A binder for the RCK C-terminal domain of STH2172, an uncharacterized transporter from Symbiobacterium thermophilum, faces a mixed chemical problem. The site consists mostly of β-strands, where nonpolar side chains lie beside backbone groups and charged arginines. Covering nonpolar surface is generally favorable, but polar groups that lose their water need new partners.

Target sequence: RTLKDVPGVSPEITCWTLRVCRPKAFGRTVRDLVAEHRLQVVFGRIRRGDHADVVSWETHLEEGDLVTAVGPVEELERAAQVIGC

Starting nanobody (VHH) sequence: EVQLLESGGGLVQPGGSLRLSCAASGFTADYYLSSWVRQAPGKGPEWVSGILSDGSQIYYADSVKGRFTISRDNSKNTLYLQMNSLRAEDTAVYYCARFDLDDVERPGDYRGQGTLVTVSS

Modelled complex:
Amino acid sequence: RTLKDVPGVSPEITCWTLRVCRPKAFGRTVRDLVAEHRLQVVFGRIRRGDHADVVSWETHLEEGDLVTAVGPVEELERAAQVIGC
Amino acid sequence: EVQLLESGGGLVQPGGSLRLSCAASGFTADYYLSSWVRQAPGKGPEWVSGILSDGSQIYYADSVKGRFTISRDNSKNTLYLQMNSLRAEDTAVYYCARFDLDDVERPGDYRGQGTLVTVSS
């Protein structure tokens, strides 16, 4: 993102794609991870292998999943520390 | 060509209400997140609210919960923000933002030009 260099321009709500690689996230639902860590992001799509689906509160994250998340950059950084790499 | 066009801003007294609209055109994605982001004078932007295209998740910033309601009219490709009980600190330019999420590896990121809301006596 190039907008960080302009004062007063939106630093960011943006969308990141995270790969699920943190063992503490494996097998956990989106609901539980968001509640435990108070993540202020919306998760959108998840891809596991060749299959893509929408994320719901009951979606379990597994090693290697790709998941989109939208939110402020600070919250996306926190989400990456919980689930991704 | 894709386009997001905000409208509905204006001058309103504290305690008043406004309804913002964002008309979307030219988009082809089936799964997307629509959002309102505001930027007050001299401040950084704030994510006010968001809603997934299927309605399954809705986000509100703590500062607006209970006062603002996001909604969509799919037949008109229009996003709304109903703002009630307005306060001076709600004064900002309000932008419509959209993230196309069909492609997990290449999400789209689109913004409108903004509409000014001024809350003042």

Every judgment of binding here came from scoring the interfaces of predicted structures, so neither structures nor outcomes were measured. Numbering is sequential along each chain and follows no antibody scheme. Each variant was made from, and compared with, the best nanobody so far, called the working design.

## Val104Tyr

In the binder's CDR3, Val104 lay against target Arg45, Arg47, Leu66 and Thr68, with its backbone hydrogen-bonded to Thr17. Tyrosine here underperformed in silico. It added hydrogen bonds to target Arg45 and the Ile46 backbone, but left Leu66, and binder Glu105 lost its salt bridge to target Arg47. The large ring may have cost its neighbor more than it contributed.

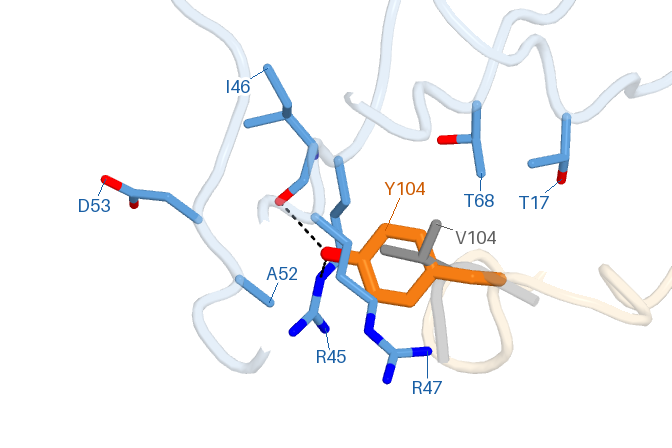
Val104Tyr, with the old side chain in gray, the new one in orange, and target residues including Thr17, Arg45 and Arg47 in blue. Here and below, any dashes link polar atoms that lie close in one sampled model; the text follows the consensus of the predictions, so the two can differ.

## Leu101Val

Valine replaced CDR3 Leu101, which only grazed target Cys15, Gly44, Arg45, Thr68 and Val70. Predicted affinity was essentially unchanged, and leucine stayed. The valine touched target Gly44 and made a backbone hydrogen bond to Thr68. Shortening such a loosely seated side chain perhaps sacrificed little.

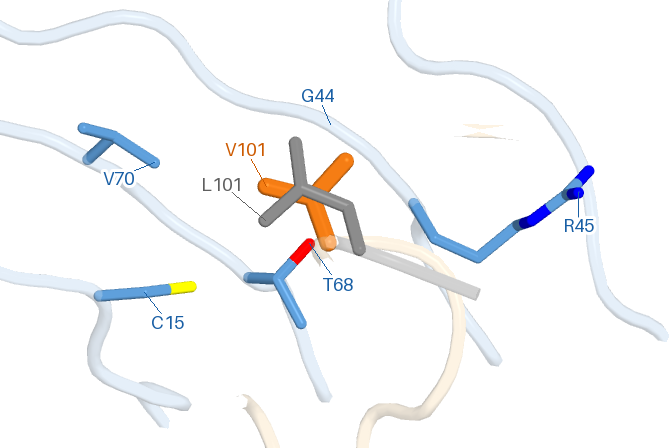
Leu101Val with target Cys15, Gly44, Arg45, Thr68 and Val70.

## Val104Glu

This mutation put a negative charge where binder Val104 met target Thr17, Arg45, Arg47, Leu66 and Thr68. It was expected to reduce affinity. Glutamate formed a salt bridge with target Arg47 but gave up valine's other contacts, while binder Glu105 lost its own bridge to that arginine. The variant apparently swapped one ion pair for another at the price of packing.

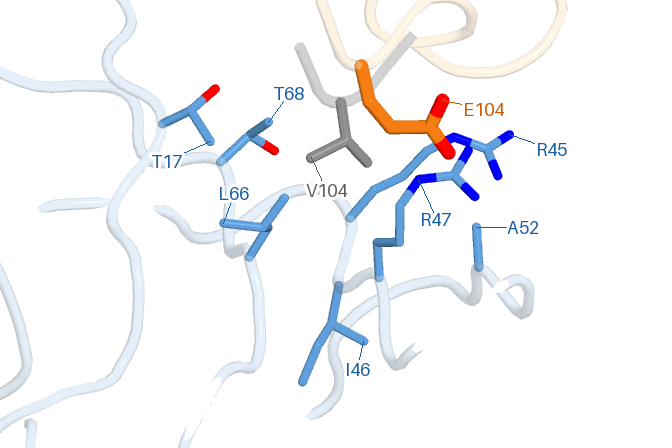
Val104Glu near target Arg45, Arg47, Leu66 and Thr68.

## Leu52Asn

Leu52 of CDR2, resting on target Val42, became the similarly sized but polar asparagine. The variant outperformed the starting nanobody in silico and became the working design. The binder shifted position, and its Asn52 touched target Val54 and hydrogen-bonded to the Val55 backbone. An amide can satisfy exposed backbone groups as leucine cannot, which probably helped, although the shift changed other contacts too.

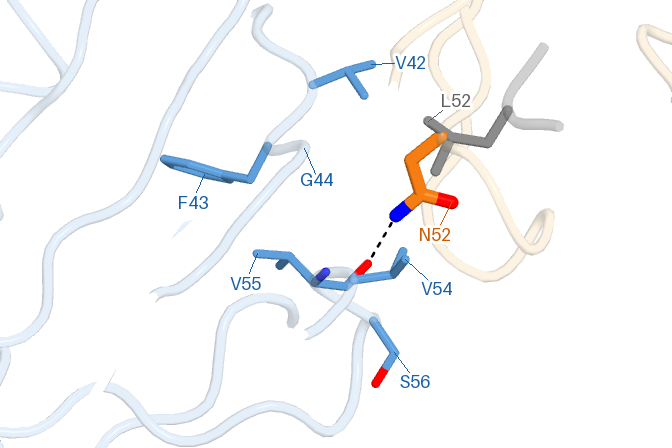
Leu52Asn with target Val42, Phe43, Gly44, Val54 and Val55.

## Leu101Ile

Binder Leu101 now contacted target Gly44 and Thr68, and its backbone hydrogen-bonded to Arg45. Changing it to isoleucine lowered predicted affinity. The new residue touched target Gly44 and Val70, but lost Thr68 and the hydrogen bond. Isoleucine branches closer to the backbone, which may have seated the loop less well in this setting.

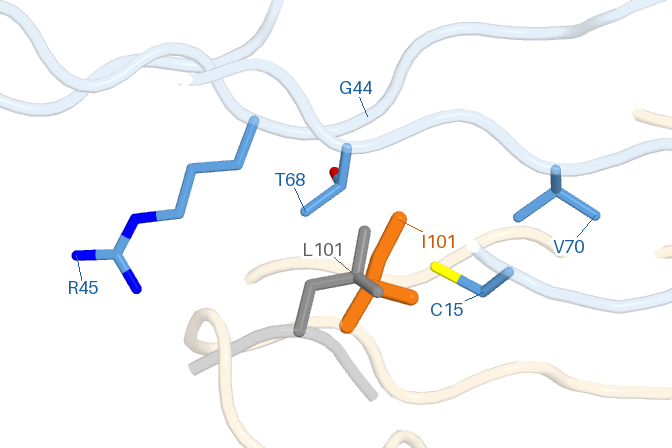
Leu101Ile among target Gly44, Arg45, Thr68 and Val70.

## Asp109Glu

CDR3 Asp109, scarcely reaching target Thr2 and Leu3, was lengthened to glutamate. The variant performed about the same in silico and was not kept. Glutamate contacted target Thr2 and hydrogen-bonded to Thr14, but binder Tyr31 and Leu33 lost contacts, possibly cancelling the gain.

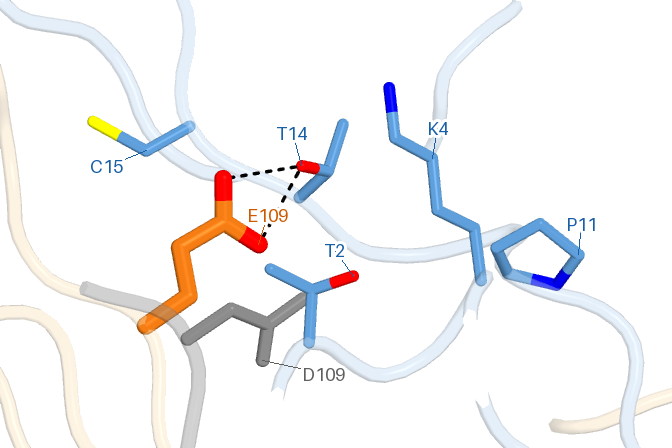
Asp109Glu beside target Thr2, Lys4 and Thr14.

## Leu33Trp

In CDR1, Leu33 covered target Val42, Gly44 and Val70. With tryptophan in its place, the nanobody underperformed in silico. Of the three contacts only Val42 survived, the binder moved, and its Asn52 lost the hydrogen bond to target Val55. The indole was probably too bulky for this spot.

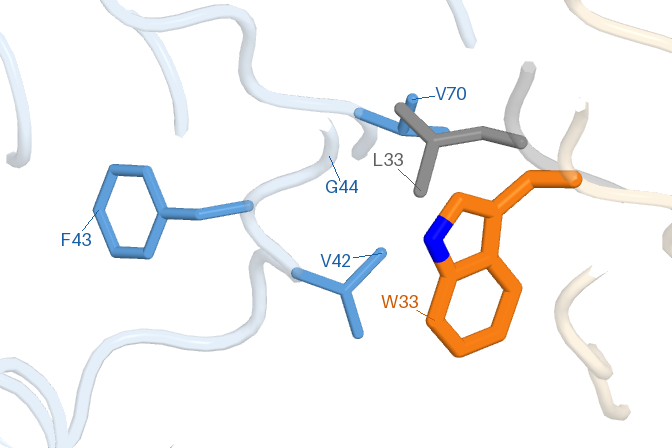
Leu33Trp with target Val42, Phe43, Gly44 and Val70.

## Pro107Leu

Leucine was substituted for CDR3 Pro107, which leaned on target Cys15. A reduction in affinity was predicted. That contact remained, so local packing did not explain the result. Binder Tyr31 and Leu33 lost contacts, and proline's rigid ring may have been helping to position the loop.

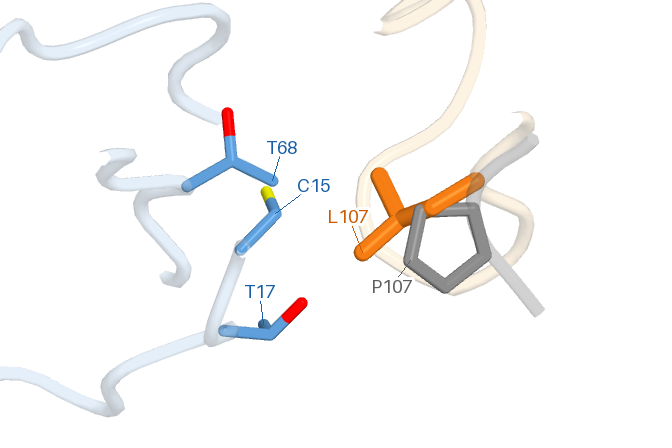
Pro107Leu near target Cys15, Thr17 and Thr68.

## Asn52Tyr

Binder Asn52, which touched target Val54 and bonded to the Val55 backbone, was mutated to tyrosine. This variant underperformed the working design in silico. Tyrosine lay against target Gly44 and kept neither earlier interaction. Its hydroxyl presumably sat too far out to do the short amide's job.

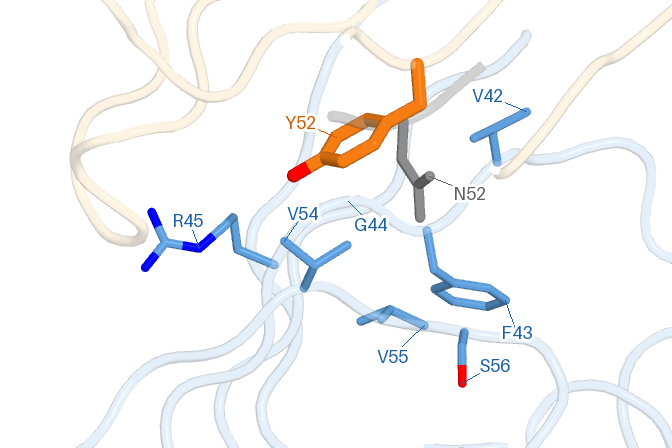
Asn52Tyr with target Gly44, Val54 and Val55.

## Leu33Ile

Binder Leu33, still on target Val42, Gly44 and Val70, was exchanged for its isomer isoleucine. The mutation was expected to enhance affinity and joined Asn52 in the working design. Isoleucine touched the same three residues, while binder Arg111 gained a salt bridge to target Glu12. A better fit of shape is plausible, but the local contacts did not reveal the cause.

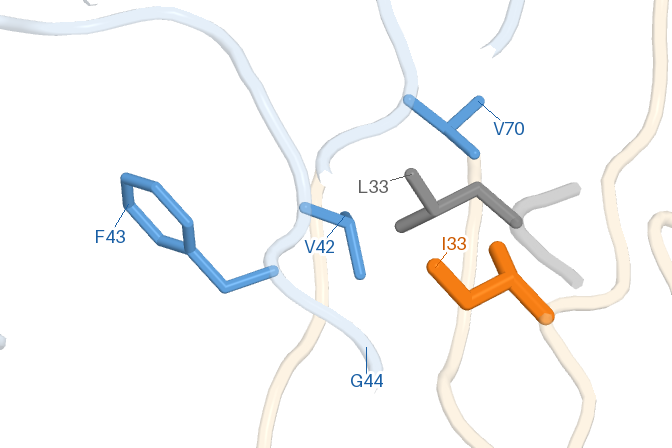
Leu33Ile against target Val42, Phe43, Gly44 and Val70.

## Phe99Tyr

This mutation added a hydroxyl to CDR3 Phe99, which lay across target Ile13, Thr14, Cys15 and Val70. Computed affinity fell. Tyrosine hydrogen-bonded to the backbone of target Ile13 instead of packing against that residue, and binder Arg111 lost its new salt bridge. The bond may not have repaid the cost of placing a polar group on a largely nonpolar patch.

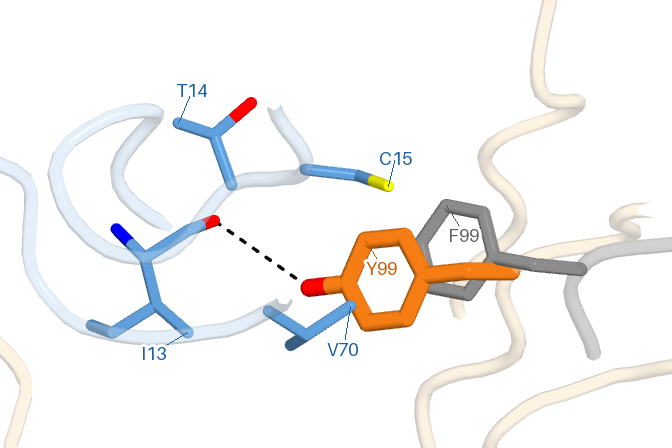
Phe99Tyr with target Ile13, Thr14, Cys15 and Val70.

## Gln57Leu

In CDR2, binder Gln57 contacted only the target's Trp57. The leucine variant outperformed in silico and was carried forward. Leucine reached target Phe43, Val55 and Ser56 as well as Trp57. A nonpolar side chain likely suited this aromatic and aliphatic surface enough to outweigh binder Val104's lost contacts with target Thr17 and Arg45.

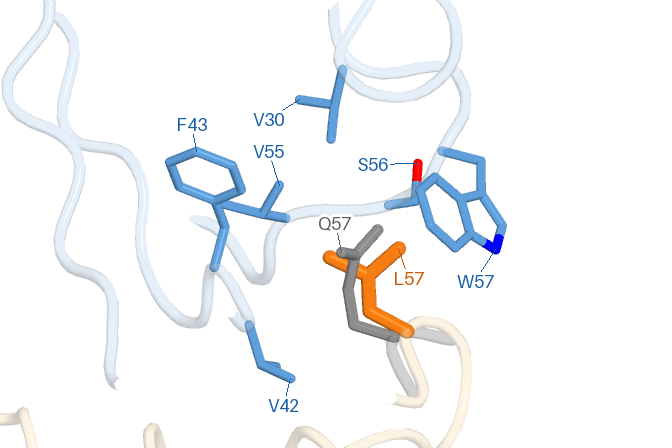
Gln57Leu among target Phe43, Val55, Ser56 and Trp57.

## Leu101Ile with Ile33 and Leu57

Isoleucine again replaced binder Leu101, which by now touched target Gly44, Arg45 and Thr68 without a hydrogen bond. This time the mutation was expected to enhance affinity, and it entered the working design. Isoleucine kept all three contacts and added a backbone hydrogen bond to target Arg45, while binder Val104 recovered its lost interactions. The same mutation had earlier removed the bond to Arg45, suggesting that its value depended on how the surrounding interface placed CDR3.

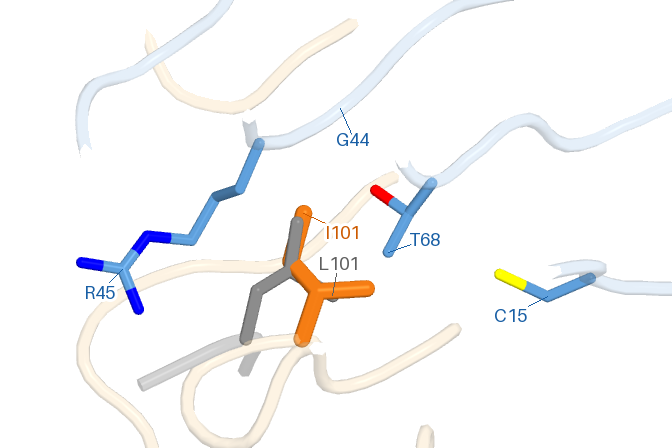
Leu101Ile with target Cys15, Gly44, Arg45 and Thr68.

## Ile33Leu

Binder Ile33, on target Val42, Gly44 and Val70, was returned to leucine. The variant underperformed by a wide margin in silico. Leucine had the same partners, but binder Val37 lost target Ile13, binder Trp47 lost target Gln40, and binder Val104 lost its bond to target Thr17. Side-chain shape here seemed to affect the seating of distant residues.

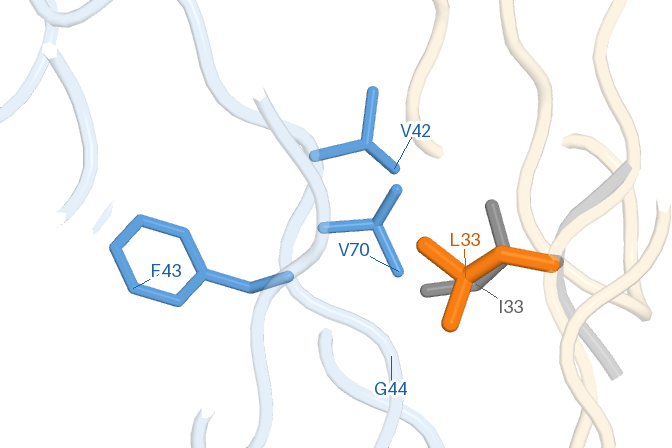
Ile33Leu beside target Val42, Phe43, Gly44 and Val70.

## Phe99Met

Flexible methionine took the place of binder Phe99 over target Ile13, Thr14, Cys15 and Val70. The change was expected to reduce affinity. Methionine missed Cys15 while retaining the other three, and binder Val104 and Glu105 also lost contacts. Together with the tyrosine result, this suggested a preference for a broad, wholly nonpolar ring.

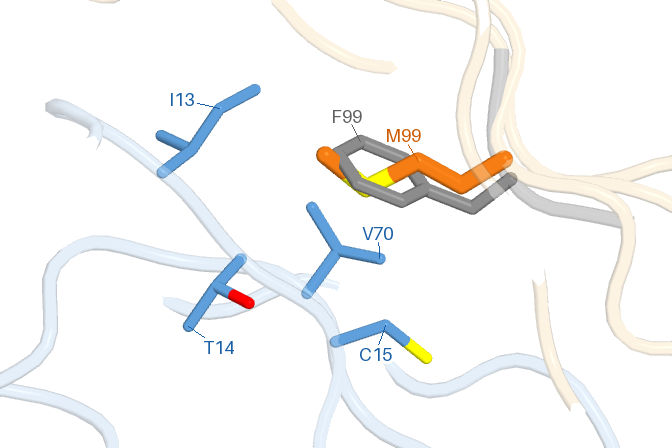
Phe99Met near target Ile13, Thr14, Cys15 and Val70.

## Asn52Pro

At this stage, binder Asn52 hydrogen-bonded to the backbones of target Phe43, Gly44 and Val55. Proline sharply reduced predicted affinity. It touched only target Val42, and binder Ile101 lost its bond to target Arg45. Proline has no hydrogen-bond donor, so it probably left the target's backbone groups unsatisfied.

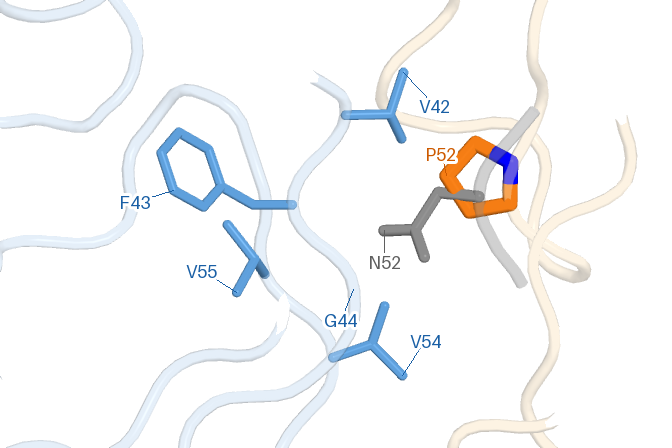
Asn52Pro with target Val42, Phe43, Gly44 and Val55.

## Ser35Arg

The small CDR1 residue Ser35, in marginal contact with target Ile13 and Val70, became arginine. In silico, the variant underperformed severely. Arginine reached target Ile13, but binder Val37 and Phe99 both lost touch with that residue. A long, charged side chain had likely intruded on a nonpolar cluster.

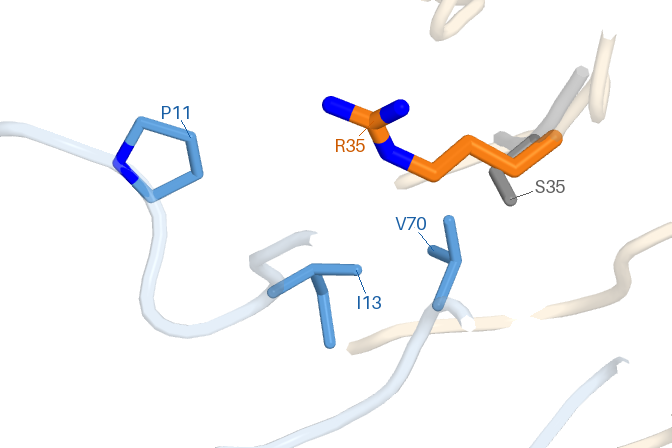
Ser35Arg near target Pro11, Ile13 and Val70.

## Asn52Leu

This mutation restored the original leucine in place of binder Asn52, the hydrogen-bonding partner of target Phe43, Gly44 and Val55. It was expected to reduce affinity greatly. Leucine found no stable contact with the target, and the binder shifted, with losses at its Ile33 and Trp47. This supported the idea that the amide anchored CDR2.

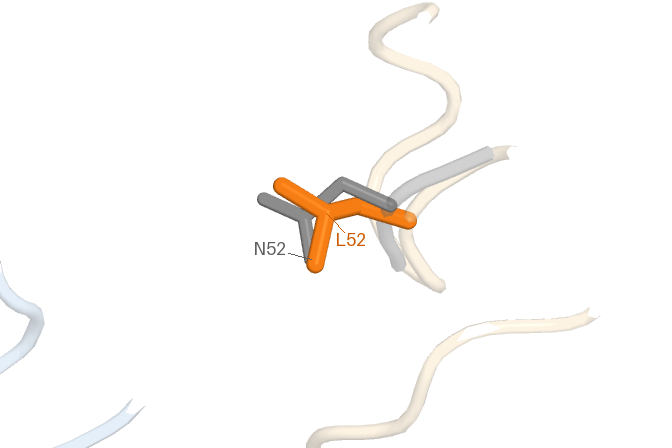
Asn52Leu, with the old binder laid onto the new pose and no target residue close enough to be drawn.

## The resulting design

The best design overall carried Leu33Ile, Leu52Asn, Gln57Leu and Leu101Ile. It far outperformed the starting nanobody in silico, and its interface was predicted with confidence.

Final sequence: EVQLLESGGGLVQPGGSLRLSCAASGFTADYYISSWVRQAPGKGPEWVSGINSDGSLIYYADSVKGRFTISRDNSKNTLYLQMNSLRAEDTAVYYCARFDIDDVERPGDYRGQGTLVTVSS

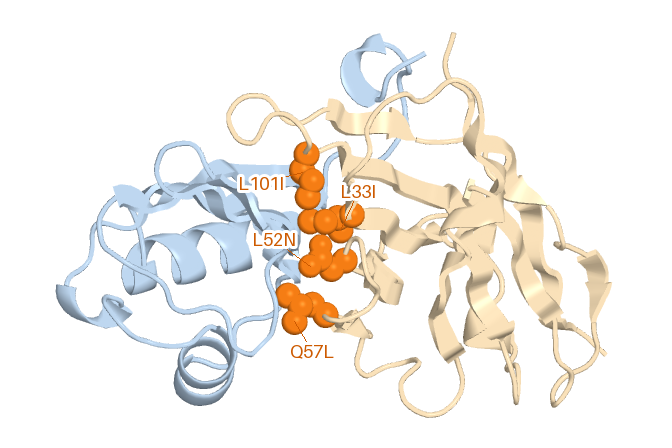
The whole final complex, with the target in pale blue, the binder in pale orange, and side chains that differ from the start as orange spheres.

## What this target wants

The predictions favored one short polar anchor amid closely fitted nonpolar side chains. The anchor was binder Asn52, bonded to the backbone of target Phe43, Gly44 and Val55. Around it, they favored isoleucine at binder position 33 over target Val42, Gly44 and Val70, and leucine at binder position 57 against target Phe43 and Trp57.

In CDR3, the preferred residues were Phe99 on the patch around target Ile13, and a compact Val104 that left binder Glu105 paired with target Arg47. Binder Ile101 was favored only once Ile33 and Leu57 were present, so a rejected mutation can merit retesting after the interface changes. Binder Tyr31 and the framework residues Val37, Trp47 and Arg111 also contacted the target, but were never varied.

The predictions argued against bulky aromatics at binder positions 33, 52 and 104, arginine at 35, a competing acid at 104, and leucine in place of Pro107. They also disfavored every tested replacement of binder Asn52 and Phe99. A new hydrogen bond or salt bridge did not by itself improve predicted affinity, so each should be weighed against the contacts it displaces.